The target is a 3D (Asp-Asp-Asp) domain-containing protein from Flavobacteriales, possibly a single domain of the full protein. Its binding site spans strands, loops and a helical stretch, and mixes positively charged side chains with tyrosines and isoleucines. All structures and outcomes here are computed, and no binding has been measured.

Target sequence: MRLISILLVLFLIACAEEPTPNMKCIMVRASAYNSVPYQTRPGSSGTITAWGDTLVDSIPSIAVSRDLIDSGLTYGTMVKIYGYREKFVVNDKMNRRYRNKIDIHFGKDIRAARKFGIKKGVEICWEVPDSTFRKTLEE

Starting binder, a 66-residue minibinder: SYLDDAFDIFEDLMENYPEYSPEADELFEQAIALAEQAIAEGDPDAQDIYNEILYRKYLYDPDANQ

Backbone model:
Amino acid sequence: MRLISILLVLFLIACAEEPTPNMKCIMVRASAYNSVPYQTRPGSSGTITAWGDTLVDSIPSIAVSRDLIDSGLTYGTMVKIYGYREKFVVNDKMNRRYRNKIDIHFGKDIRAARKFGIKKGVEICWEVPDSTFRKTLEE
Amino acid sequence: SYLDDAFDIFEDLMENYPEYSPEADELFEQAIALAEQAIAEGDPDAQDIYNEILYRKYLYDPDANQ
Repeated sequence: MRLISILLVLFLIACAEEPTPNMKCIMVRASAYNSVPYQTRPGSSGTITAWGDTLVDSIPSIAVSRDLIDSGLTYGTMVKIYGYREKFVVNDKMNRRYRNKIDIHFGKDIRAARKFGIKKGVEICWEVPDSTFRKTLEE
Repeated sequence: SYLDDAFDIFEDLMENYPEYSPEADELFEQAIALAEQAIAEGDPDAQDIYNEILYRKYLYDPDANQ
């Protein structure tokens, strides 16, 4: 019967080794921001991000400092933030003076943004491609 | 530069002054004044930093909505 075959296939799949986890986790500073026109910072013009996305209140998203973009938090990256069930999409970037920081989009909920405040040590994790940098020195 | 000084004060506020105080409010005003000087000098980043300082001050002040 196929029951044994199904179990063997599932068992083999479960035993397939993942050579390394593709997740990177770091501790960052975190703040909150709103998509209100008067106060559109660090987001750009309130409804349009630095990469041209429209901010949508129901879509979990973050802006990132430029050093984090270099670390792999590029446009469209899905990020786990400790303490949140949903993933956040990277769709904005912060002013070039910020380092090691994210800004979490709270839509128009100013009270929630004020309650979040500033947090110095927030763990974030995201999947990193197997980017191993090129092997420049085979010779 | 005026903008570097404004940003240094602003970052100190964000890191070390998590709650409203008269001291923090005065530091906000100092950072705002320095950012305004940077705007007057034509620093290309000054408008963005100035707007961020104002926005954070607005969130910091619990009575800003009134």

The binder faces the target with its first and third helices. Each variant is made from the best design so far, called the parent sequence, and compared with it. Every change is in the binder.

## Position 64

Q: The binder's Ala64 lies in a loop and only grazes the target's Arg114. What follows from changing alanine 64 to leucine?

A: Predicted affinity is about the same, and the parent sequence stays. Leu64 makes no lasting contact with the target, so its extra hydrophobic surface probably goes unused.

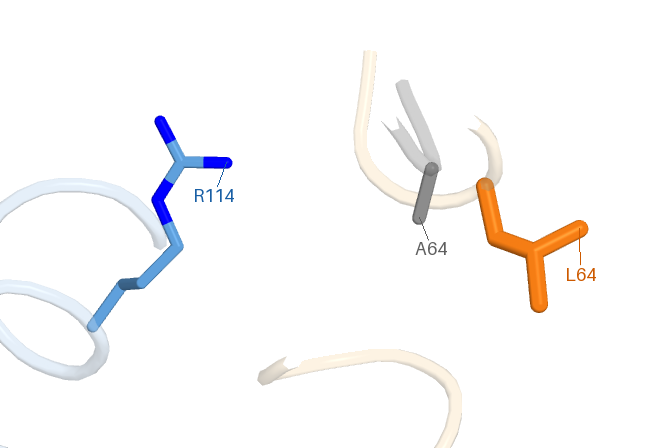
Alanine 64 to leucine near the target's Arg114, with the old side chain in gray, the new one in orange and target residues in blue. Dashes in these pictures mark polar contacts in a single prediction; the discussion ignores those that don't recur across predictions.

## Positions 15 and 52

Q: Glu15, in the first helix, has a backbone hydrogen bond with the target's Lys120, and Glu52, in the third, rests against the target's Tyr98. What happens with glutamate 15 to glutamine and glutamate 52 to leucine?

A: Predicted affinity is lower, and both changes are dropped. The variant cannot be placed reliably on the target. Removing negative charge opposite a basic site may be costly, but neither change can be singled out.

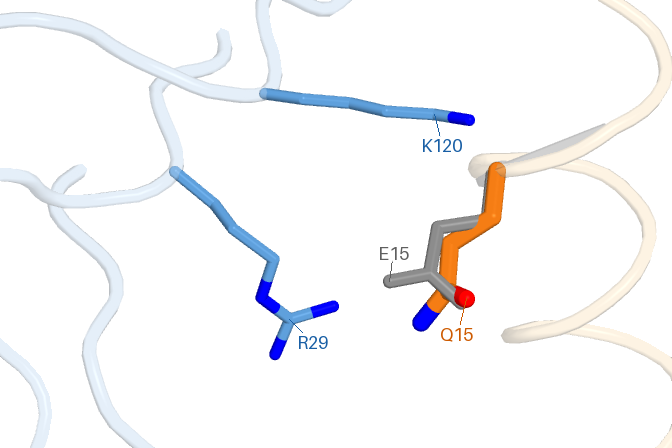
Glutamate 15 to glutamine, laid onto the parent's pose, with the target's Arg29 and Lys120.

## Positions 9 and 45

Q: Ile9, in the first helix, has no steady hold on the target, while Asp45, in the third, lies against the target's Arg96 and forms a salt bridge with it. How do isoleucine 9 to valine and aspartate 45 to glutamate fare together?

A: Predicted affinity is much higher, and this variant becomes the parent sequence. Val9 also stays clear of the target. Glu45 keeps the contacts with Arg96 and adds a salt bridge to the target's Arg97. Glutamate's extra methylene plausibly lets the charge reach both arginines, although the paired changes must share the credit.

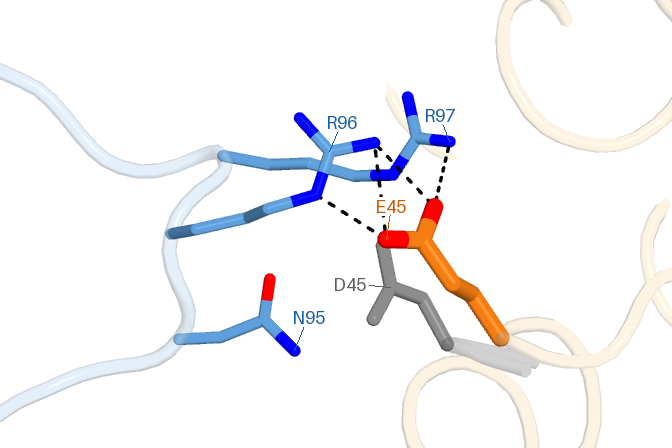
Aspartate 45 to glutamate, with the target's Asn95, Arg96 and Arg97.

## Position 14

Q: Met14, in the first helix, sits against the target's Ile118. What does methionine 14 to leucine do?

A: It gives a higher predicted affinity, and Leu14 joins the parent sequence. Leucine keeps the contact with Ile118, while the binder's Leu59 loses a backbone hydrogen bond with the target's Arg114. The contacts do not explain the gain. Leucine is less flexible than methionine and may give up less freedom on settling against a hydrophobic partner.

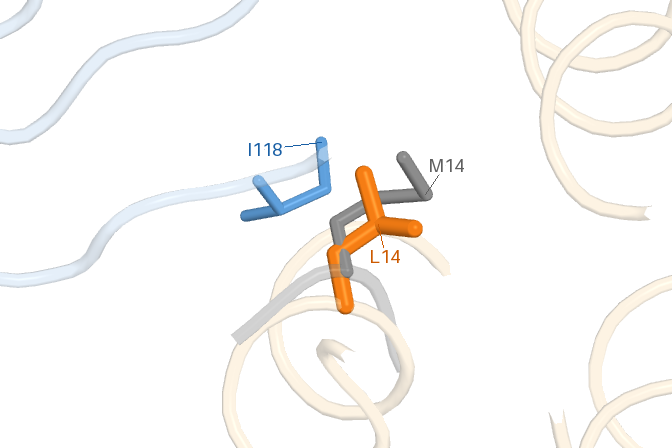
Methionine 14 to leucine beside the target's Ile118.

## Positions 55 and 64

Q: Tyr55, in the third helix, nestles against the target's Tyr33, Tyr38 and Gln39, and hydrogen bonds to Gln39 and to Asn34, including its backbone. Ala64 brushes the target's Arg114. What comes of tyrosine 55 to glutamine with alanine 64 to aspartate?

A: The variant has a much lower predicted affinity and is set aside. Gln55 retains only the contact with Tyr33 and the bond to Asn34's backbone, and Asp64 finds no steady partner. Among other shifts, the binder's Arg56 loses a salt bridge with the target's Asp103. The missing aromatic ring is a likely cause, though this pair alone cannot show it.

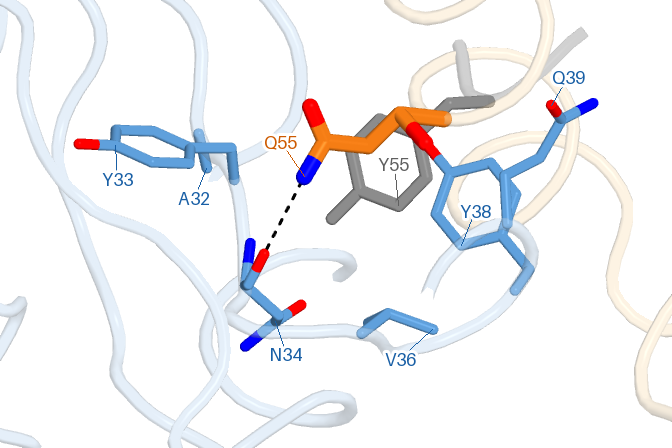
Tyrosine 55 to glutamine, with target residues including Tyr33, Asn34, Tyr38 and Gln39.

## Position 52

Q: Glu52 leans on the target's Tyr98 and hydrogen bonds to it, close to the like charge of the target's Asp103. What is the effect of glutamate 52 to aspartate?

A: Predicted affinity is much lower, so Glu52 stays. Aspartate keeps the hydrogen bond but no longer lies against Tyr98, and the binder's Glu11 loses its contacts with the target's Tyr98 and Lys101. Since the charge is unchanged, length seems to matter: a shorter side chain may disturb the fit around Tyr98.

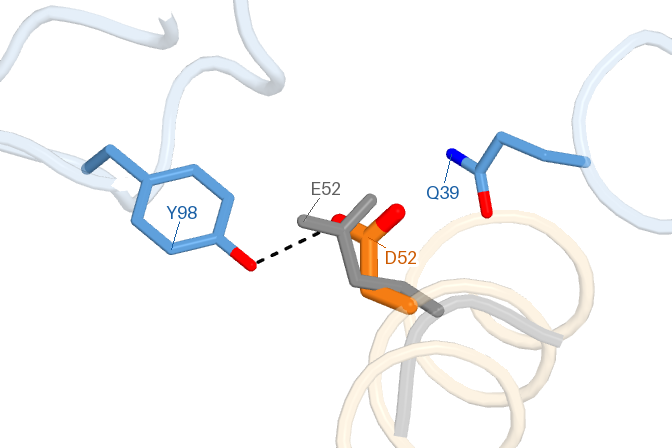
Glutamate 52 to aspartate, with the target's Gln39 and Tyr98.

## Position 55

Q: Tyr55 combines ring packing and hydrogen bonding around the target's Tyr33, Asn34, Tyr38 and Gln39. What does tyrosine 55 to glutamine do by itself?

A: Alone, it leaves predicted affinity much lower, and the parent sequence keeps its tyrosine. Gln55 holds only the bond to Asn34's backbone, and elsewhere the binder's Glu11 loses its salt bridge with the target's Lys101. This change is thus enough for a large loss without Asp64. Glutamine can hydrogen bond, but apparently cannot replace a broad ring among the target's tyrosines.

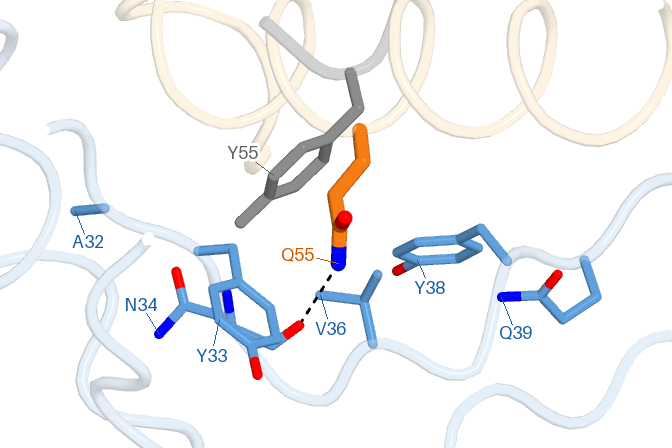
Tyrosine 55 to glutamine as a single change, with target residues including Tyr33, Asn34, Tyr38 and Gln39.

## Positions 5 and 64

Q: Asp5, in the first helix, has no regular partner on the target, and Ala64 is just within reach of the target's Arg114. What about aspartate 5 to glutamate with alanine 64 to aspartate?

A: The pair has a lower predicted affinity, and neither change is kept. Neither new residue makes a lasting contact, so the interface offers no clear explanation. Placing an acid near an arginine does not guarantee a salt bridge.

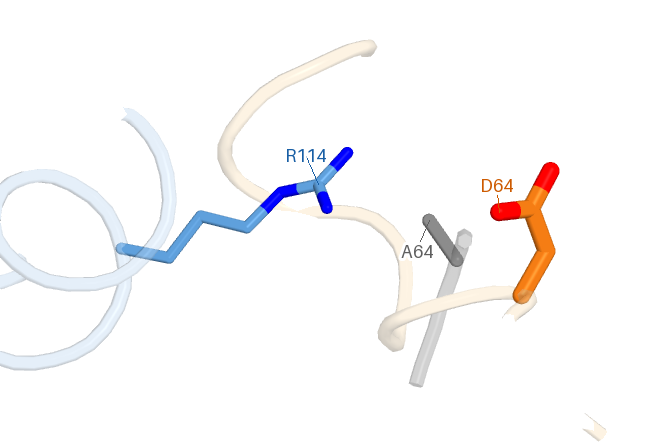
Alanine 64 to aspartate near the target's Arg114.

## Position 56

Q: Arg56, in the third helix, hydrogen bonds to the backbone of the target's Ala32 and forms a salt bridge with the target's Asp103. How does arginine 56 to tyrosine fare?

A: Much lower predicted affinity results, and Arg56 remains. Tyr56 gives up both interactions and rests on the target's Ile118. The binder's Glu15 gains a salt bridge with the target's Lys120, but Glu11 loses Tyr98 and Lys101. A neutral ring probably cannot stand in for a long, positive hydrogen bond donor beside Asp103.

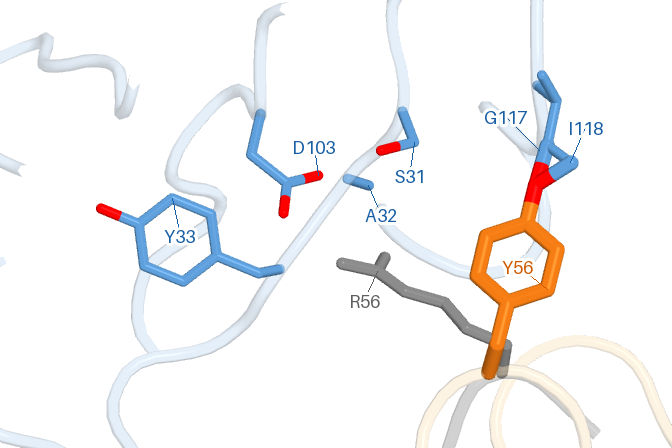
Arginine 56 to tyrosine, with target residues including Ala32, Asp103 and Ile118.

## Position 7

Q: Phe7, in the first helix, lies against the target's Arg97 and Tyr98. What happens on changing phenylalanine 7 to tyrosine?

A: Predicted affinity is much lower, and the change is discarded. No dependable binding arrangement emerges, so the new contacts are unknown. Tyrosine adds only a hydroxyl, which suggests that this spot may lack room or a partner for a polar tip.

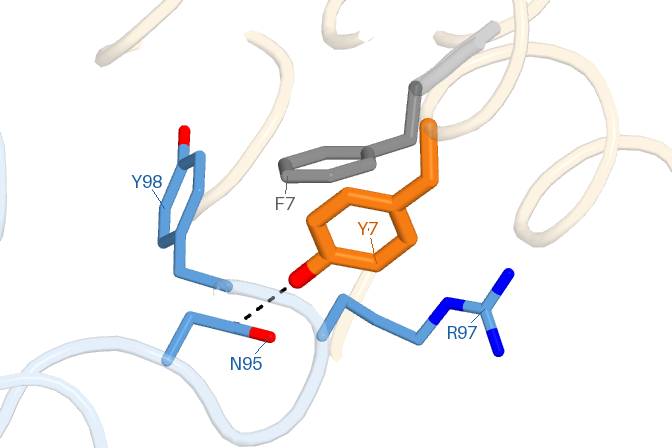
Phenylalanine 7 to tyrosine, with the target's Asn95, Arg97 and Tyr98.

## Position 59

Q: Leu59, in the third helix, rests against the target's Arg114. What is the result of leucine 59 to glutamate?

A: The result is a much lower predicted affinity, so Leu59 stays. The variant's position on the target is uncertain. Arginine has a hydrocarbon stem as well as a charged tip, and leucine may suit that stem in a way that a carboxylate does not.

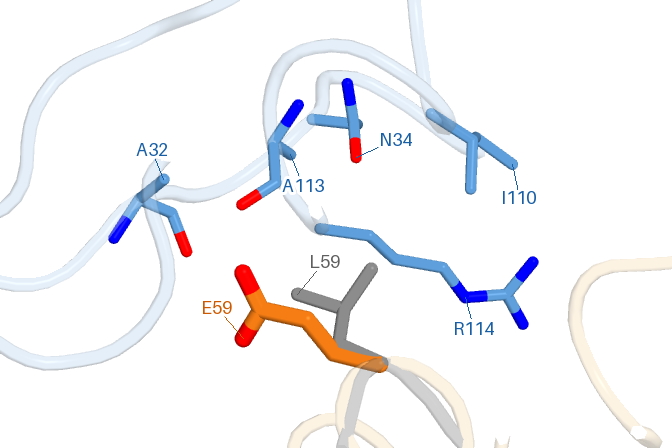
Leucine 59 to glutamate, laid onto the parent's pose, with target residues including Ile110, Ala113 and Arg114.

## Positions 4 and 7

Q: In the first helix, Asp4 forms a salt bridge with the target's Arg97, and Phe7 covers Arg97 and Tyr98. What follows from aspartate 4 to glutamate with phenylalanine 7 to serine?

A: Together they make predicted affinity much lower, and neither is carried forward. The complex cannot be modelled with confidence. Small, polar serine would leave much of the ring's space empty, a plausible cause, but the effect of Glu4 cannot be separated.

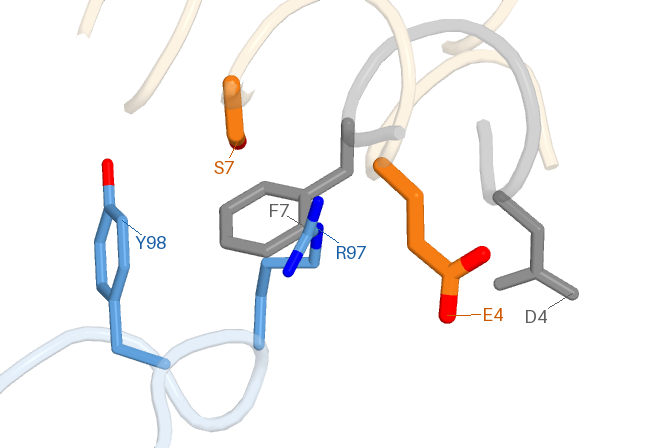
Phenylalanine 7 to serine and aspartate 4 to glutamate, with the target's Arg97 and Tyr98.

## Position 7 again

Q: The ring of Phe7 meets the target's Arg97 and Tyr98. What does phenylalanine 7 to leucine do?

A: Here too predicted affinity is much lower, and Phe7 is retained. The variant finds no reliable placement. Hydrophobicity alone appears insufficient, and with the tyrosine result this points to a need for a flat ring without a polar tip.

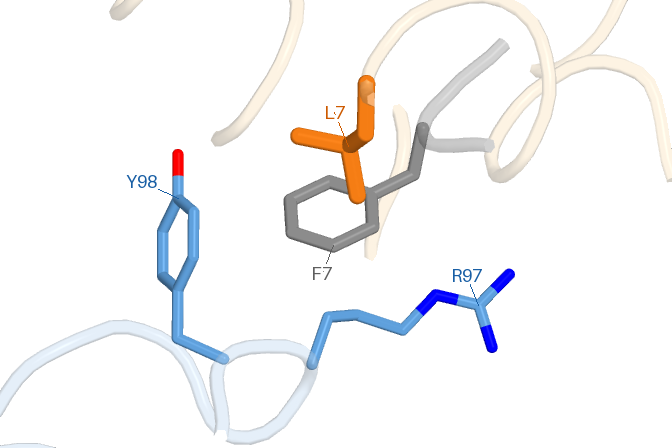
Phenylalanine 7 to leucine, with the target's Arg97 and Tyr98.

## Positions 7 and 56

Q: Phe7 contacts the target's Arg97 and Tyr98, while Arg56 engages the target's Asp103 and the backbone of Ala32. How do phenylalanine 7 to tyrosine and arginine 56 to valine fare together?

A: For this pair predicted affinity is much lower, and the parent sequence stands. How the variant would sit is unclear. Valine cannot make arginine's polar bonds, but Tyr7 causes a large loss by itself, so little can be learned about Val56.

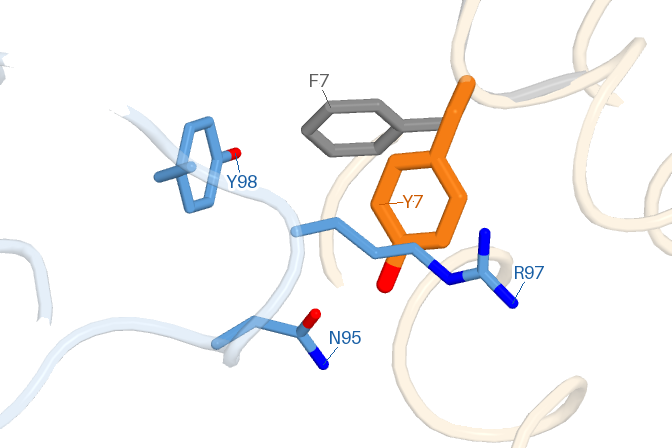
Phenylalanine 7 to tyrosine, laid onto the parent's pose, with the target's Asn95, Arg97 and Tyr98.

## Position 10

Q: Phe10, in the first helix, sits against the target's Tyr98. What comes of phenylalanine 10 to glutamate?

A: Predicted affinity comes out much lower, and the change is not kept. Glu10 only skims Tyr98, and the binder's Glu52 loses its hold on that residue. Arg56 now hydrogen bonds to Tyr98 and comes near the like charge of the target's Lys101. A charge at this formerly hydrophobic position may upset the surrounding side chains.

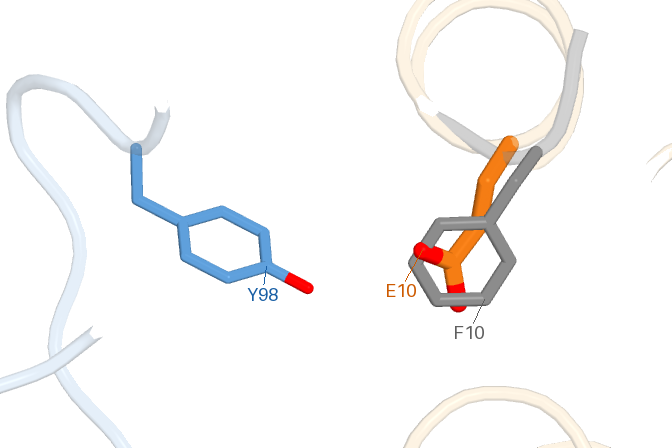
Phenylalanine 10 to glutamate beside the target's Tyr98.

## Position 10 again

Q: Starting again from Phe10 against the target's Tyr98, what does phenylalanine 10 to methionine do?

A: Predicted affinity is higher, and Met10 enters the parent sequence. Methionine, like glutamate, hardly reaches Tyr98, so that contact cannot explain their opposite outcomes. The binder's Ile49 leaves the target's Asn95, and Glu52 is no longer close to the target's Asp103. A flexible, nonpolar side chain may let its neighbours settle and ease that repulsion.

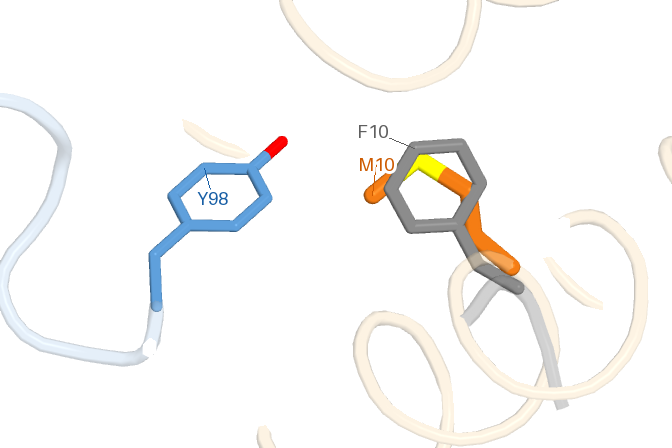
Phenylalanine 10 to methionine beside the target's Tyr98.

## What the target wants from a binder

The best design carries isoleucine 9 to valine, phenylalanine 10 to methionine, methionine 14 to leucine and aspartate 45 to glutamate. Its predicted affinity is much higher than the starting binder's, and its interface is modelled with confidence.

Final sequence: SYLDDAFDVMEDLLENYPEYSPEADELFEQAIALAEQAIAEGDPEAQDIYNEILYRKYLYDPDANQ

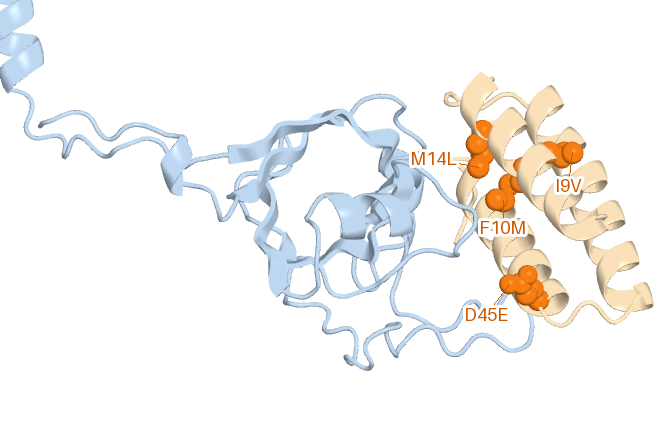
The whole final complex, with the target in pale blue, the binder in pale orange and side chains that differ from the start as orange spheres.

On the binder's first helix, the predictions favor phenylalanine at 7 against the target's Arg97 and Tyr98, nonpolar methionine at 10, and leucine at 14 against the target's Ile118. Acids meet the site's positive charges in the model, with Asp4 facing the target's Arg97, Glu11 its Arg29 and Lys101, and Glu15 its Arg29, though none is tested alone.

On the third helix, they favor tyrosine at 55 among the target's Tyr33, Asn34 and Tyr38, arginine at 56 for its Ala32 and Asp103, and leucine at 59 against its Arg114. Glutamate's reach seems to suit position 52, beside the target's Tyr98, and position 45, between its Arg96 and Arg97, although Glu45 is tested only alongside Val9.

The predictions argue against tyrosine or leucine at 7, glutamate at 10 or 59, shortening Glu52, and giving up the ring at 55 or the arginine at 56. Although the site is rich in positive charge, they favor keeping nonpolar side chains where the binder rests on arginine stems and tyrosine rings.